The target is a response regulator from Polyangiaceae, possibly a single domain of it: MRSASGIRPGLQWGRDGSSRDVRRILVADDDATRRRLIGALLVEKYAPAVALEASCVPTALEALLVRHPDLVVADLGLSGHSQGGFRLILDAASLGVPAVVTSGPISRALEERLAELGVGWVPKGSSEQALFAAIDRALDKPRGGERGGENRKVPSGPRMHTA

The starting design is a 91-residue minibinder: MKLSDDDKVELAREFAGDEAARDVPNSLPTFRALRILRKPDGEVTEADIEFLERAVDRFEQQAENDALSEFNRRTSRVSADAARRKLERLA

The predicted pose of the binder on its target:
């Protein structure tokens, strides 16, 4: 009956001057229904958390600069510019804020490039589990030149849990 | 991992083509200013302040430049306002 044991405990993100335990997740998407759905899913999944919602890049940029989100989930085609979401993701990455982009289909080369840079990608229409997996990868990426290369405890098998 | 300026140009080319890549060099001072804006106030150096003061002038000029897209004008206005508030706190 208890399924909470499968969730990562203690995801804490300290900010300079901030001692809040509440995660702040910026959700930038010009589709109001999708934006609200993603926000609600992430607040529940990563509780305690709040969603900072933005429907356009200028609003999202303001939130990134002054609201100090711990995670950005952005639609690549955010309104106002066909490349608007991409510019926001570059800003987040430059600031060291974990980022996940949602979009329509992209080339395999681009997908691999995003993965190399630690930026998550989720195709529109993907399952909730795909979204959570991309976010978990973005949050788990090493921040400083960590390439340990120690022996692998687990082979390259699947990461499915049955507990 | 921080992206170098060259990495940002190549990412823009890969994601959105040559037009986007040409825009990134014009945005590089913006990215440096954004990094300063998100620093804790106690970590801001004198060099950061000098850079941010110049960046405010640039953001203001861009925000009023009718030759730029509405997107670039609006993002410049956001950046100018944020930079002014930060400089006021640091004064």
């Amino acid at each position: 009956m208890r399924s909470a044991s499968g969730i990562r405990p203690g995801l804490q993100w300290g900010r300079d001057g901030s001692s809040r335990d509440v995660r702040r997740i910026l959700v930038a998407d010009d589709d109001a229904t999708r934006r609200r759905l993603i926000g609600a899913l992430l607040v529940e999944k990563y509780a305690p958390a709040v969603a900072l919602e933005a429907s356009c890049v200028p609003t999202a940029l303001e939130a990134l600069l002054v609201r100090h989100p711990d995670l950005v989930v952005a639609d690549l085609g955010l309104s106002g510019h066909s490349q608007g979401g991409f510019r926001l993701i570059l800003d987040a990455a430059s600031l060291g804020v974990p980022a996940v982009v949602t979009s329509g289909p992209i080339s395999r080369a681009l997908e691999e490039r995003l993965a190399e840079l630690g930026v998550g990608w989720v195709p529109k229409g993907s399952s909730e589990q795909a979204l959570f997996a991309a976010i978990d990868r973005a949050l788990d990426k090493p921040r400083g030149g960590e390439r340990g290369g120690e022996n692998r405890k687990v082979p390259s098998g699947p990461r499915m849990h049955t507990a | 991992m921080k992206l170098s300026d060259d990495d940002k140009v190549e990412l823009a080319r890969e994601f959105a083509g040559d037009e986007a890549a040409r825009d990134v060099p014009n945005s590089l001072p913006t990215f440096r200013a954004l990094r300063i804006l998100r620093k804790p106030d106690g970590e801001v150096t004198e060099a950061d302040i000098e850079f941010l003061e110049r960046a405010v002038d640039r953001f203001e000029q861009q925000a009023e430049n009718d030759a730029l897209s509405e997107f670039n004008r609006r993002t410049s206005r956001v950046s100018a306002d944020a930079a002014r508030r930060k400089l006021e706190r640091l004064a």

The site is mostly helical. Binder helix 1 lies against a hydrophobic patch formed by the target's Phe86, Leu90, Leu110, Leu114 and Leu117, bordered by Arg113. Binder helix 2 covers target Leu65 and Leu95, while helix 4 meets target Val57, Pro58 and Leu61. All structures and binding outcomes here are computed predictions, not experimental measurements.

P40H+V78N is predicted to be unfavorable against this target. Binder Pro40 sits in a loop without steady target contact, whereas Val78 in helix 4 rests against target Pro58, Leu61 and Glu62. The variant yields no reliable pose. A polar amide may suit that largely nonpolar surface poorly, though losing the loop proline could also matter. The starting sequence remains the working design.

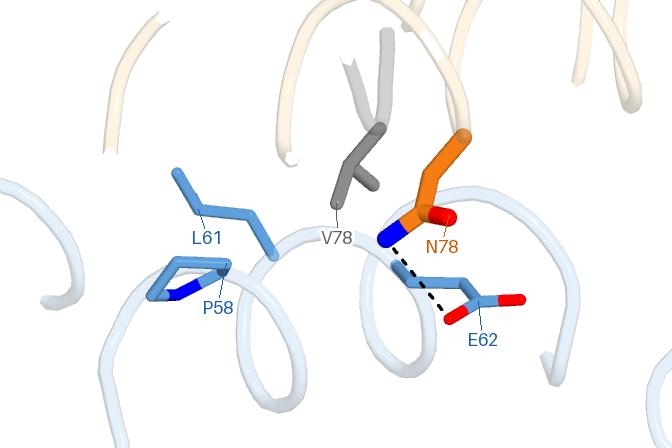
V78N beside target Pro58, Leu61 and Glu62, with the old side chain gray, the new one orange and target residues blue. Only one of the repeated predictions is pictured each time, with dashes for its possible hydrogen bonds; the text goes by what most predictions agree on, which may be fewer bonds.

K8M is annotated as affinity-enhancing in the prediction. In binder helix 1, Lys8 hydrogen-bonds to target Ser94; methionine instead lies against target Leu90. A flexible, uncharged side chain probably suits this hydrophobic patch better. Binder Phe31 also gains contact with target Ser94, and the change is kept.

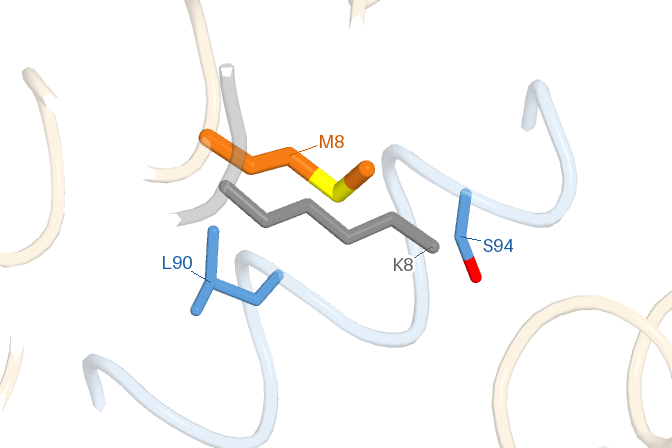
K8M with target Leu90 and Ser94.

Looking at R38K+R74W, the predicted verdict is strongly unfavorable. Arg38 in binder helix 2 touches target Leu65 and Leu95 and hydrogen-bonds to His68, while Arg74 in helix 4 meets target Pro58. Lysine offers less reach and hydrogen bonding, and tryptophan adds rigid bulk, but without a dependable pose neither can be singled out. Both are dropped.

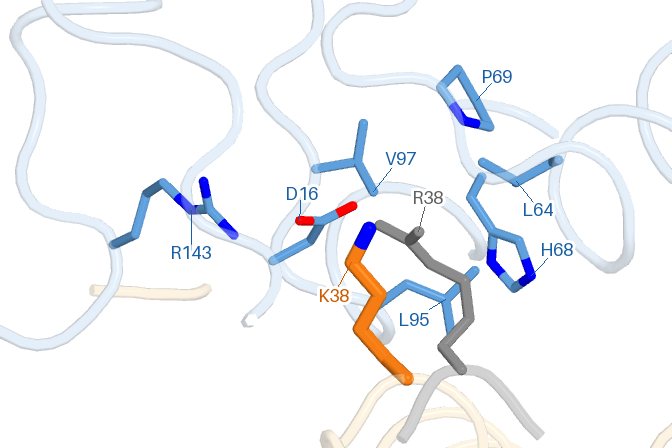
R38K with target residues including Leu64, His68 and Leu95.

Modelled binding strength for K2R+D7E is higher than for the working design. Binder Lys2, in the opening loop, has no steady partner, but arginine reaches target Ser94 and Gly96. In helix 1, Glu7 retains contact with target Leu117 while losing Asp7's salt bridge to target Arg113. A new backbone hydrogen bond between binder Leu3 and target Ala93 suggests a better anchored loop. The pair is carried forward.

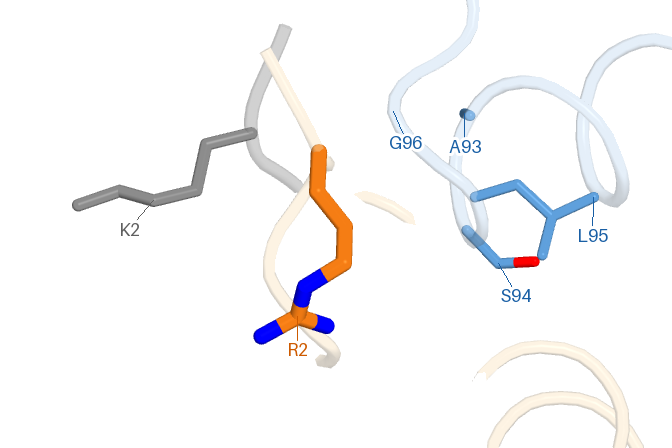
K2R beside target Ala93, Ser94, Leu95 and Gly96.

With F15P+V78A, the binder is expected to be much looser. Phe15 in binder helix 1 nestles among target Leu76, Phe86 and Leu110, and binder Val78 meets target Leu61 and Glu62. Both changes remove nonpolar surface, and proline can also distort a helix, which may explain why no credible pose emerges. Neither is kept.

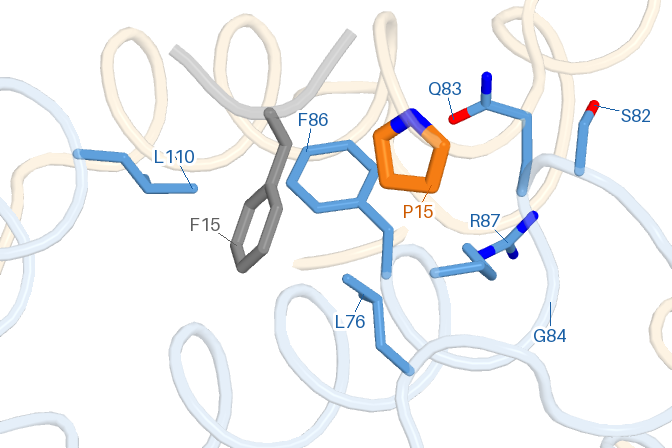
F15P laid onto the earlier design's pose, near target Leu76, Phe86 and Leu110.

R35V is computed to be unfavorable against the target. Arg35 in binder helix 2 spans target Ser94 and Leu95, whereas valine touches only Leu95. The shorter, branched side chain appears to lack the necessary reach, so arginine stays.

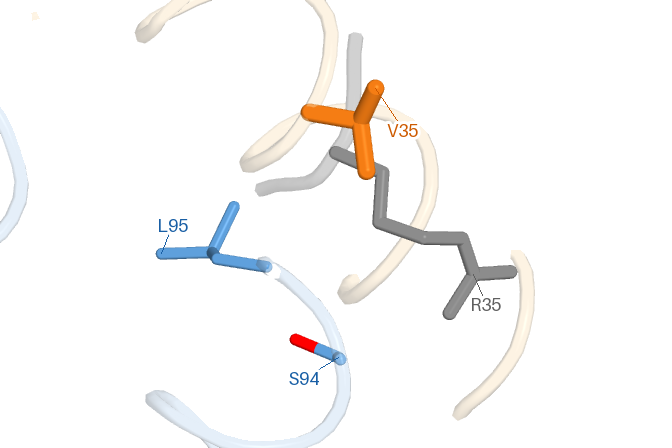
R35V with target Ser94 and Leu95.

The prediction marks T75S as affinity-enhancing. Thr75 in binder helix 4 presses against target Pro58 and Leu61; serine, one methyl group smaller, only grazes them and Val57. Binder Phe31 gains target Leu90, and binder Phe71 trades target Val57 for Ser79. Less bulk here may let other residues settle more comfortably. Ser75 joins the working design.

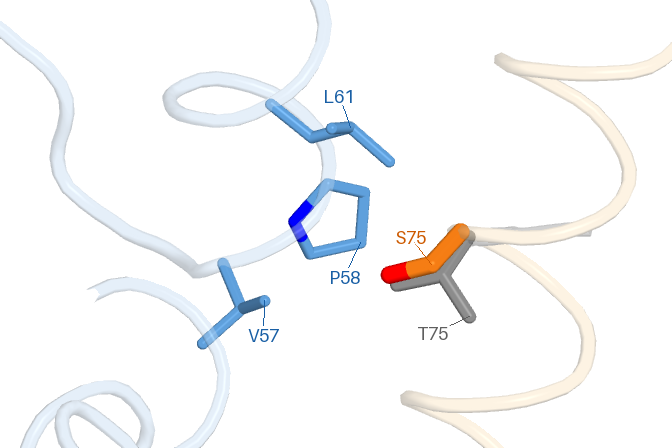
T75S with target Val57, Pro58 and Leu61.

For R35T+R74I, the computed verdict is strongly unfavorable. The binder's two arginines contact target Leu95 and Pro58, respectively, and the variant cannot be placed with confidence. Both replacements are shorter and branch near the backbone, so lost reach is plausible at either position. The pair is discarded.

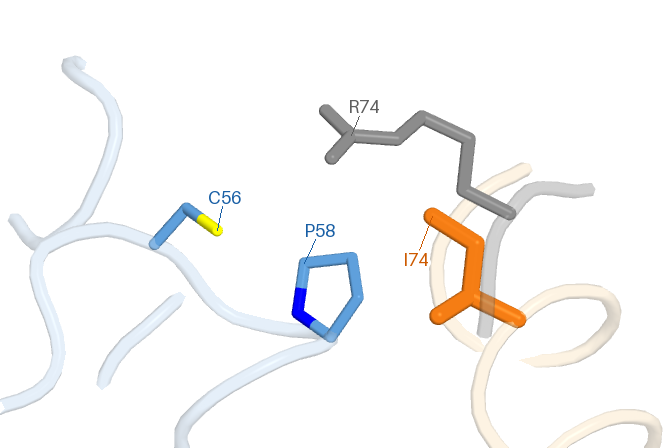
R74I with target Cys56 and Pro58.

Predicted binding strength for L11W is far lower than for the working design. Leu11 in binder helix 1 sits against target Phe86. With tryptophan there is no trustworthy pose, suggesting that its double ring is too large for this spot despite being hydrophobic. Leucine stays.

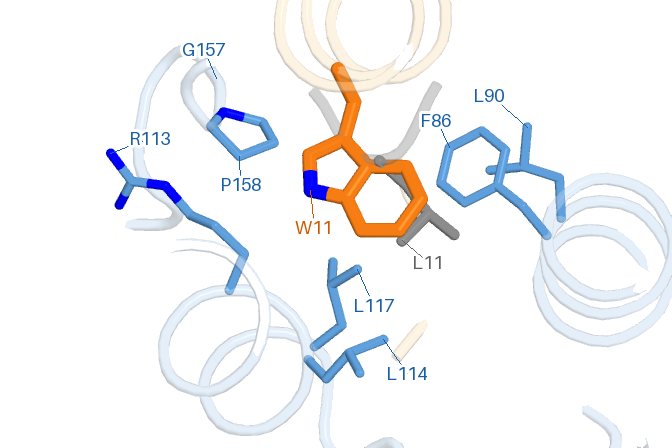
L11W among target residues including Phe86, Leu90, Arg113 and Leu117.

E10D is expected to loosen binding. Glu10 in binder helix 1 forms a salt bridge with target Arg113, which aspartate scarcely reaches. The charge is unchanged, so the missing methylene is the likely cause, although some distant contacts also disappear. Glutamate is retained.

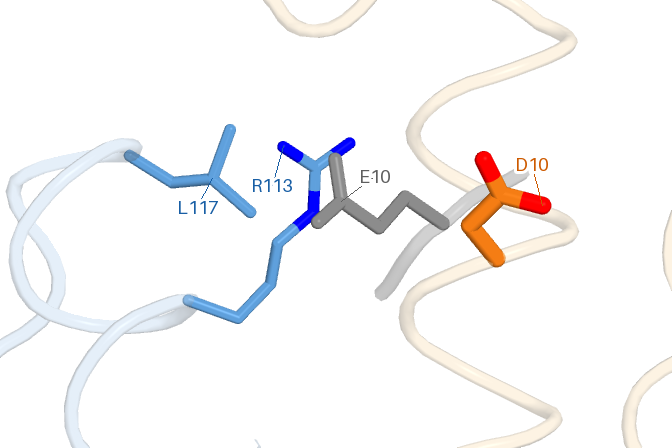
E10D with target Arg113 and Leu117.

P25M+F71E is predicted to be strongly favorable against the target. Position 25 in binder helix 2 makes no steady contact before or after. In helix 4, Phe71 touches target Ser79 and His81; glutamate instead hydrogen-bonds to Ser79 and lies along Val57 and Pro58. Hydrogen bonds also appear from binder Ser27 to target Arg87 and from binder Arg35 to target Ser94. Glutamate may suit this partly polar edge, and removing proline may relax helix 2, but their contributions cannot be separated. Both are carried forward.

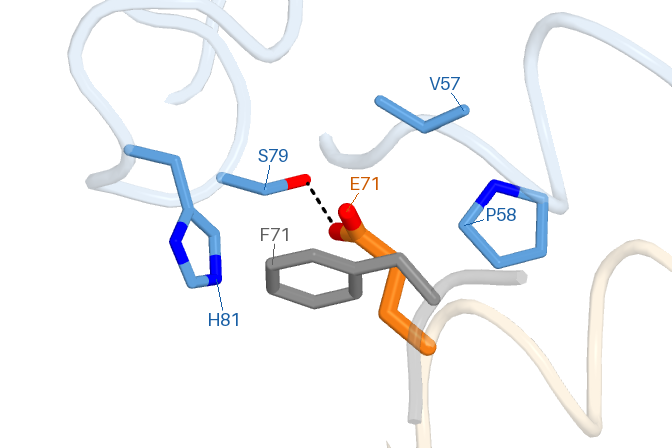
F71E with target Val57, Pro58, Ser79 and His81.

L11I+L34H is annotated as affinity-neutral in the model. Binder Ile11 keeps target Phe86, Arg113 and Leu117 but loses Leu114. In helix 2, His34 preserves leucine's contacts with target Leu65 and Asp91, adding Leu61 and a hydrogen bond to Asp91. Elsewhere, salt bridges form while binder Leu3 loses its backbone hydrogen bond. Gains and losses may cancel, and the working design is unchanged.

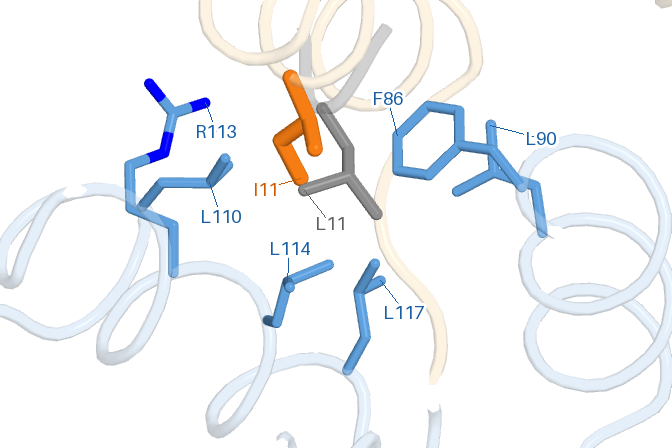
L11I among target residues including Phe86, Arg113, Leu114 and Leu117.

Looking at E7D+A12F, the modelled verdict is strongly unfavorable. In binder helix 1, shortening Glu7 removes its contact with target Leu117. Binder Ala12 touches target Phe86, and phenylalanine adds Leu90, yet binder Glu14 loses target Ala109 and Leu110. The ring may wedge the helix outward, though the shorter acid could also be responsible. Neither is kept.

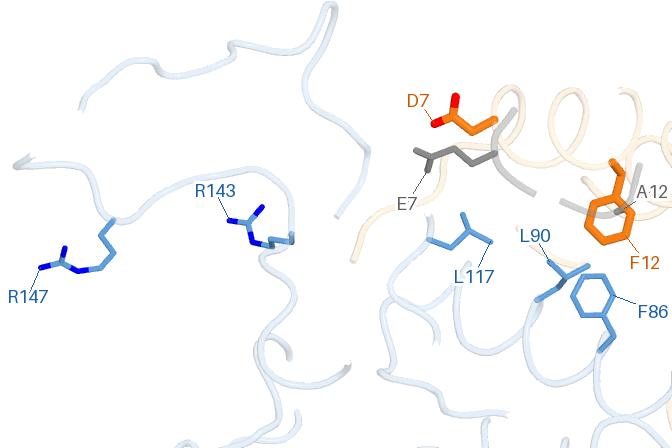
A12F and E7D with target residues including Phe86, Leu90 and Leu117.

Computed binding strength for E7D+F31D is far lower than for the working design. Binder Glu7 meets target Leu117, and Phe31 in helix 2 spreads across target Arg87, Leu90, Asp91 and Ser94. No reliable pose results. Asp31 would remove that aromatic cover and put a negative charge near target Asp91, a plausible penalty that is not isolated from E7D. Both are dropped.

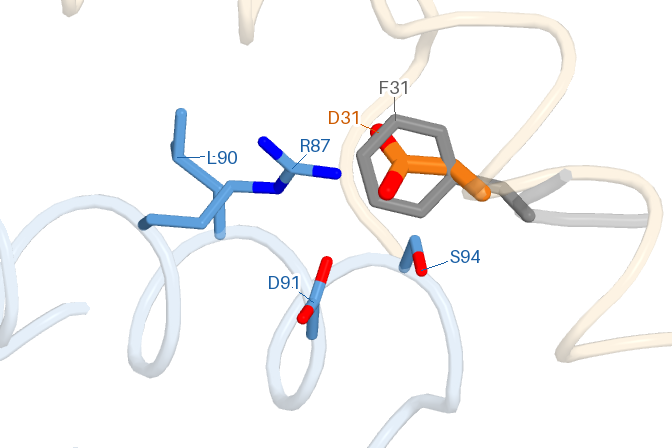
F31D with target Arg87, Leu90, Asp91 and Ser94.

With V24I+S79I, binding is expected to be on par with the working design. In binder helix 2, Ile24 firms up a glancing contact with target Leu90, and in helix 4, Ile79 does the same with target Leu61. The contacts do not explain why this brings no benefit, and the pair is not adopted.

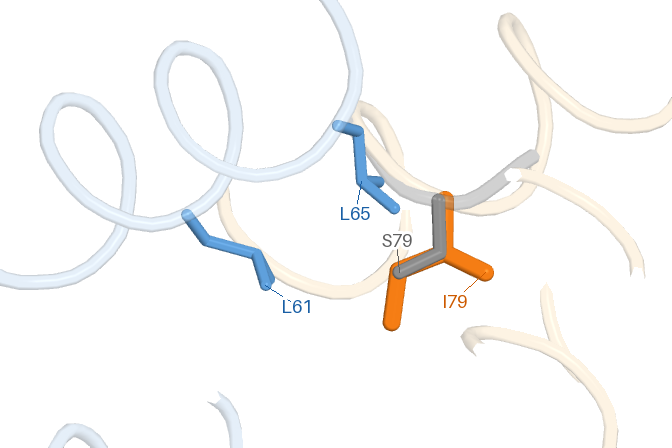
Binder change S79I with target Leu61 and Leu65.

M8L has essentially no predicted effect against the target. Leucine in binder helix 1 meets target Leu90 and Ser94 just as methionine does, suggesting that either medium-sized hydrophobic residue serves. Methionine stays.

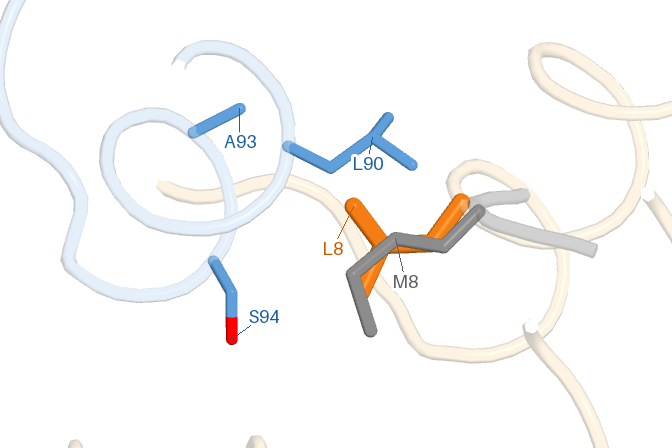
M8L with target Leu90, Ala93 and Ser94.

The prediction marks S75F as sharply affinity-reducing. Where binder Ser75 only brushes the target, phenylalanine presses on target Leu61 and Glu62, and the pose shifts. Although some contacts form, binder Leu3 loses target Ala93 and binder Glu7 loses target Leu117. Together with T75S, this suggests there is little room here, and serine is retained.

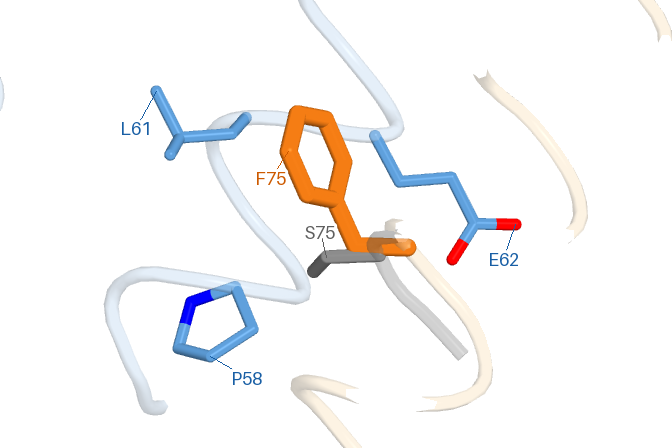
S75F, with the old binder laid onto the new pose, beside target Pro58, Leu61 and Glu62.

For A82S, the predicted verdict is neutral. Alanine and serine at this position in binder helix 4 both just skim target Leu65. The pose shifts, but so marginal a contact seems indifferent to an added hydroxyl. The change is not kept.

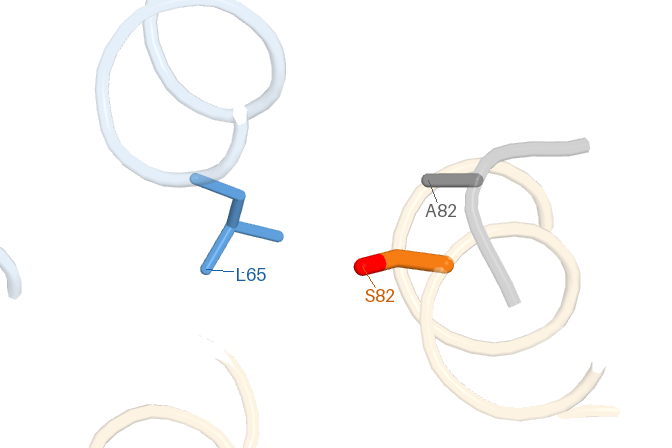
A82S with target Leu65.

The best design overall carries K2R+D7E+K8M+P25M+F71E+T75S. Its interface is modelled with confidence, and it is predicted to bind far better than the start: MRLSDDEMVELAREFAGDEAARDVMNSLPTFRALRILRKPDGEVTEADIEFLERAVDRFEQQAENDALSEENRRSSRVSADAARRKLERLA

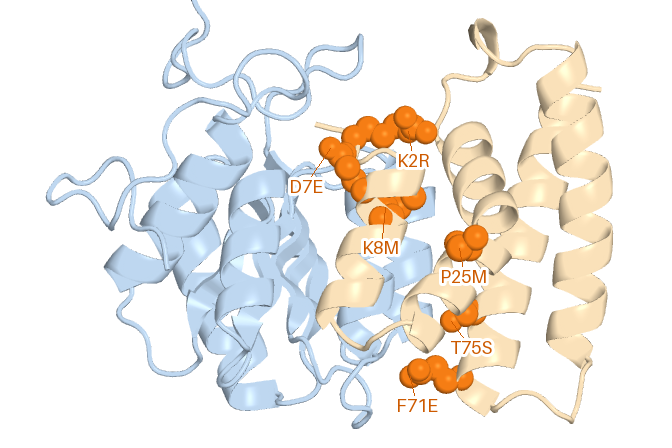
The final complex, with the target pale blue, the binder pale orange and side chains that differ from the start as orange spheres.

The predictions favor a binder that covers the target's Phe86 and Leu90 patch with well-sized hydrophobic residues: methionine or leucine at binder position 8, leucine or perhaps isoleucine at 11, and probably aromatic rings at 15 and 31 with a small residue at 12. Around that core, they favor long polar side chains, with binder Glu10 rather than aspartate near target Arg113, and binder Arg35 reaching target Ser94 and Leu95. Near target Pro58 and Leu61, they favor a small serine at binder position 75. Binder Arg2, Glu7, Met25, Arg38, Glu71, Arg74 and Val78 are also supported, though only through paired changes.

The predictions argue against large rings at binder positions 11 and 75 and against shortening positions 10 and 35. More tentatively, they disfavor proline at 15, an acid at 31, and polar or smaller replacements for Val78. Added contact alone does not ensure better predicted binding, so each side chain should match the space and chemistry it faces.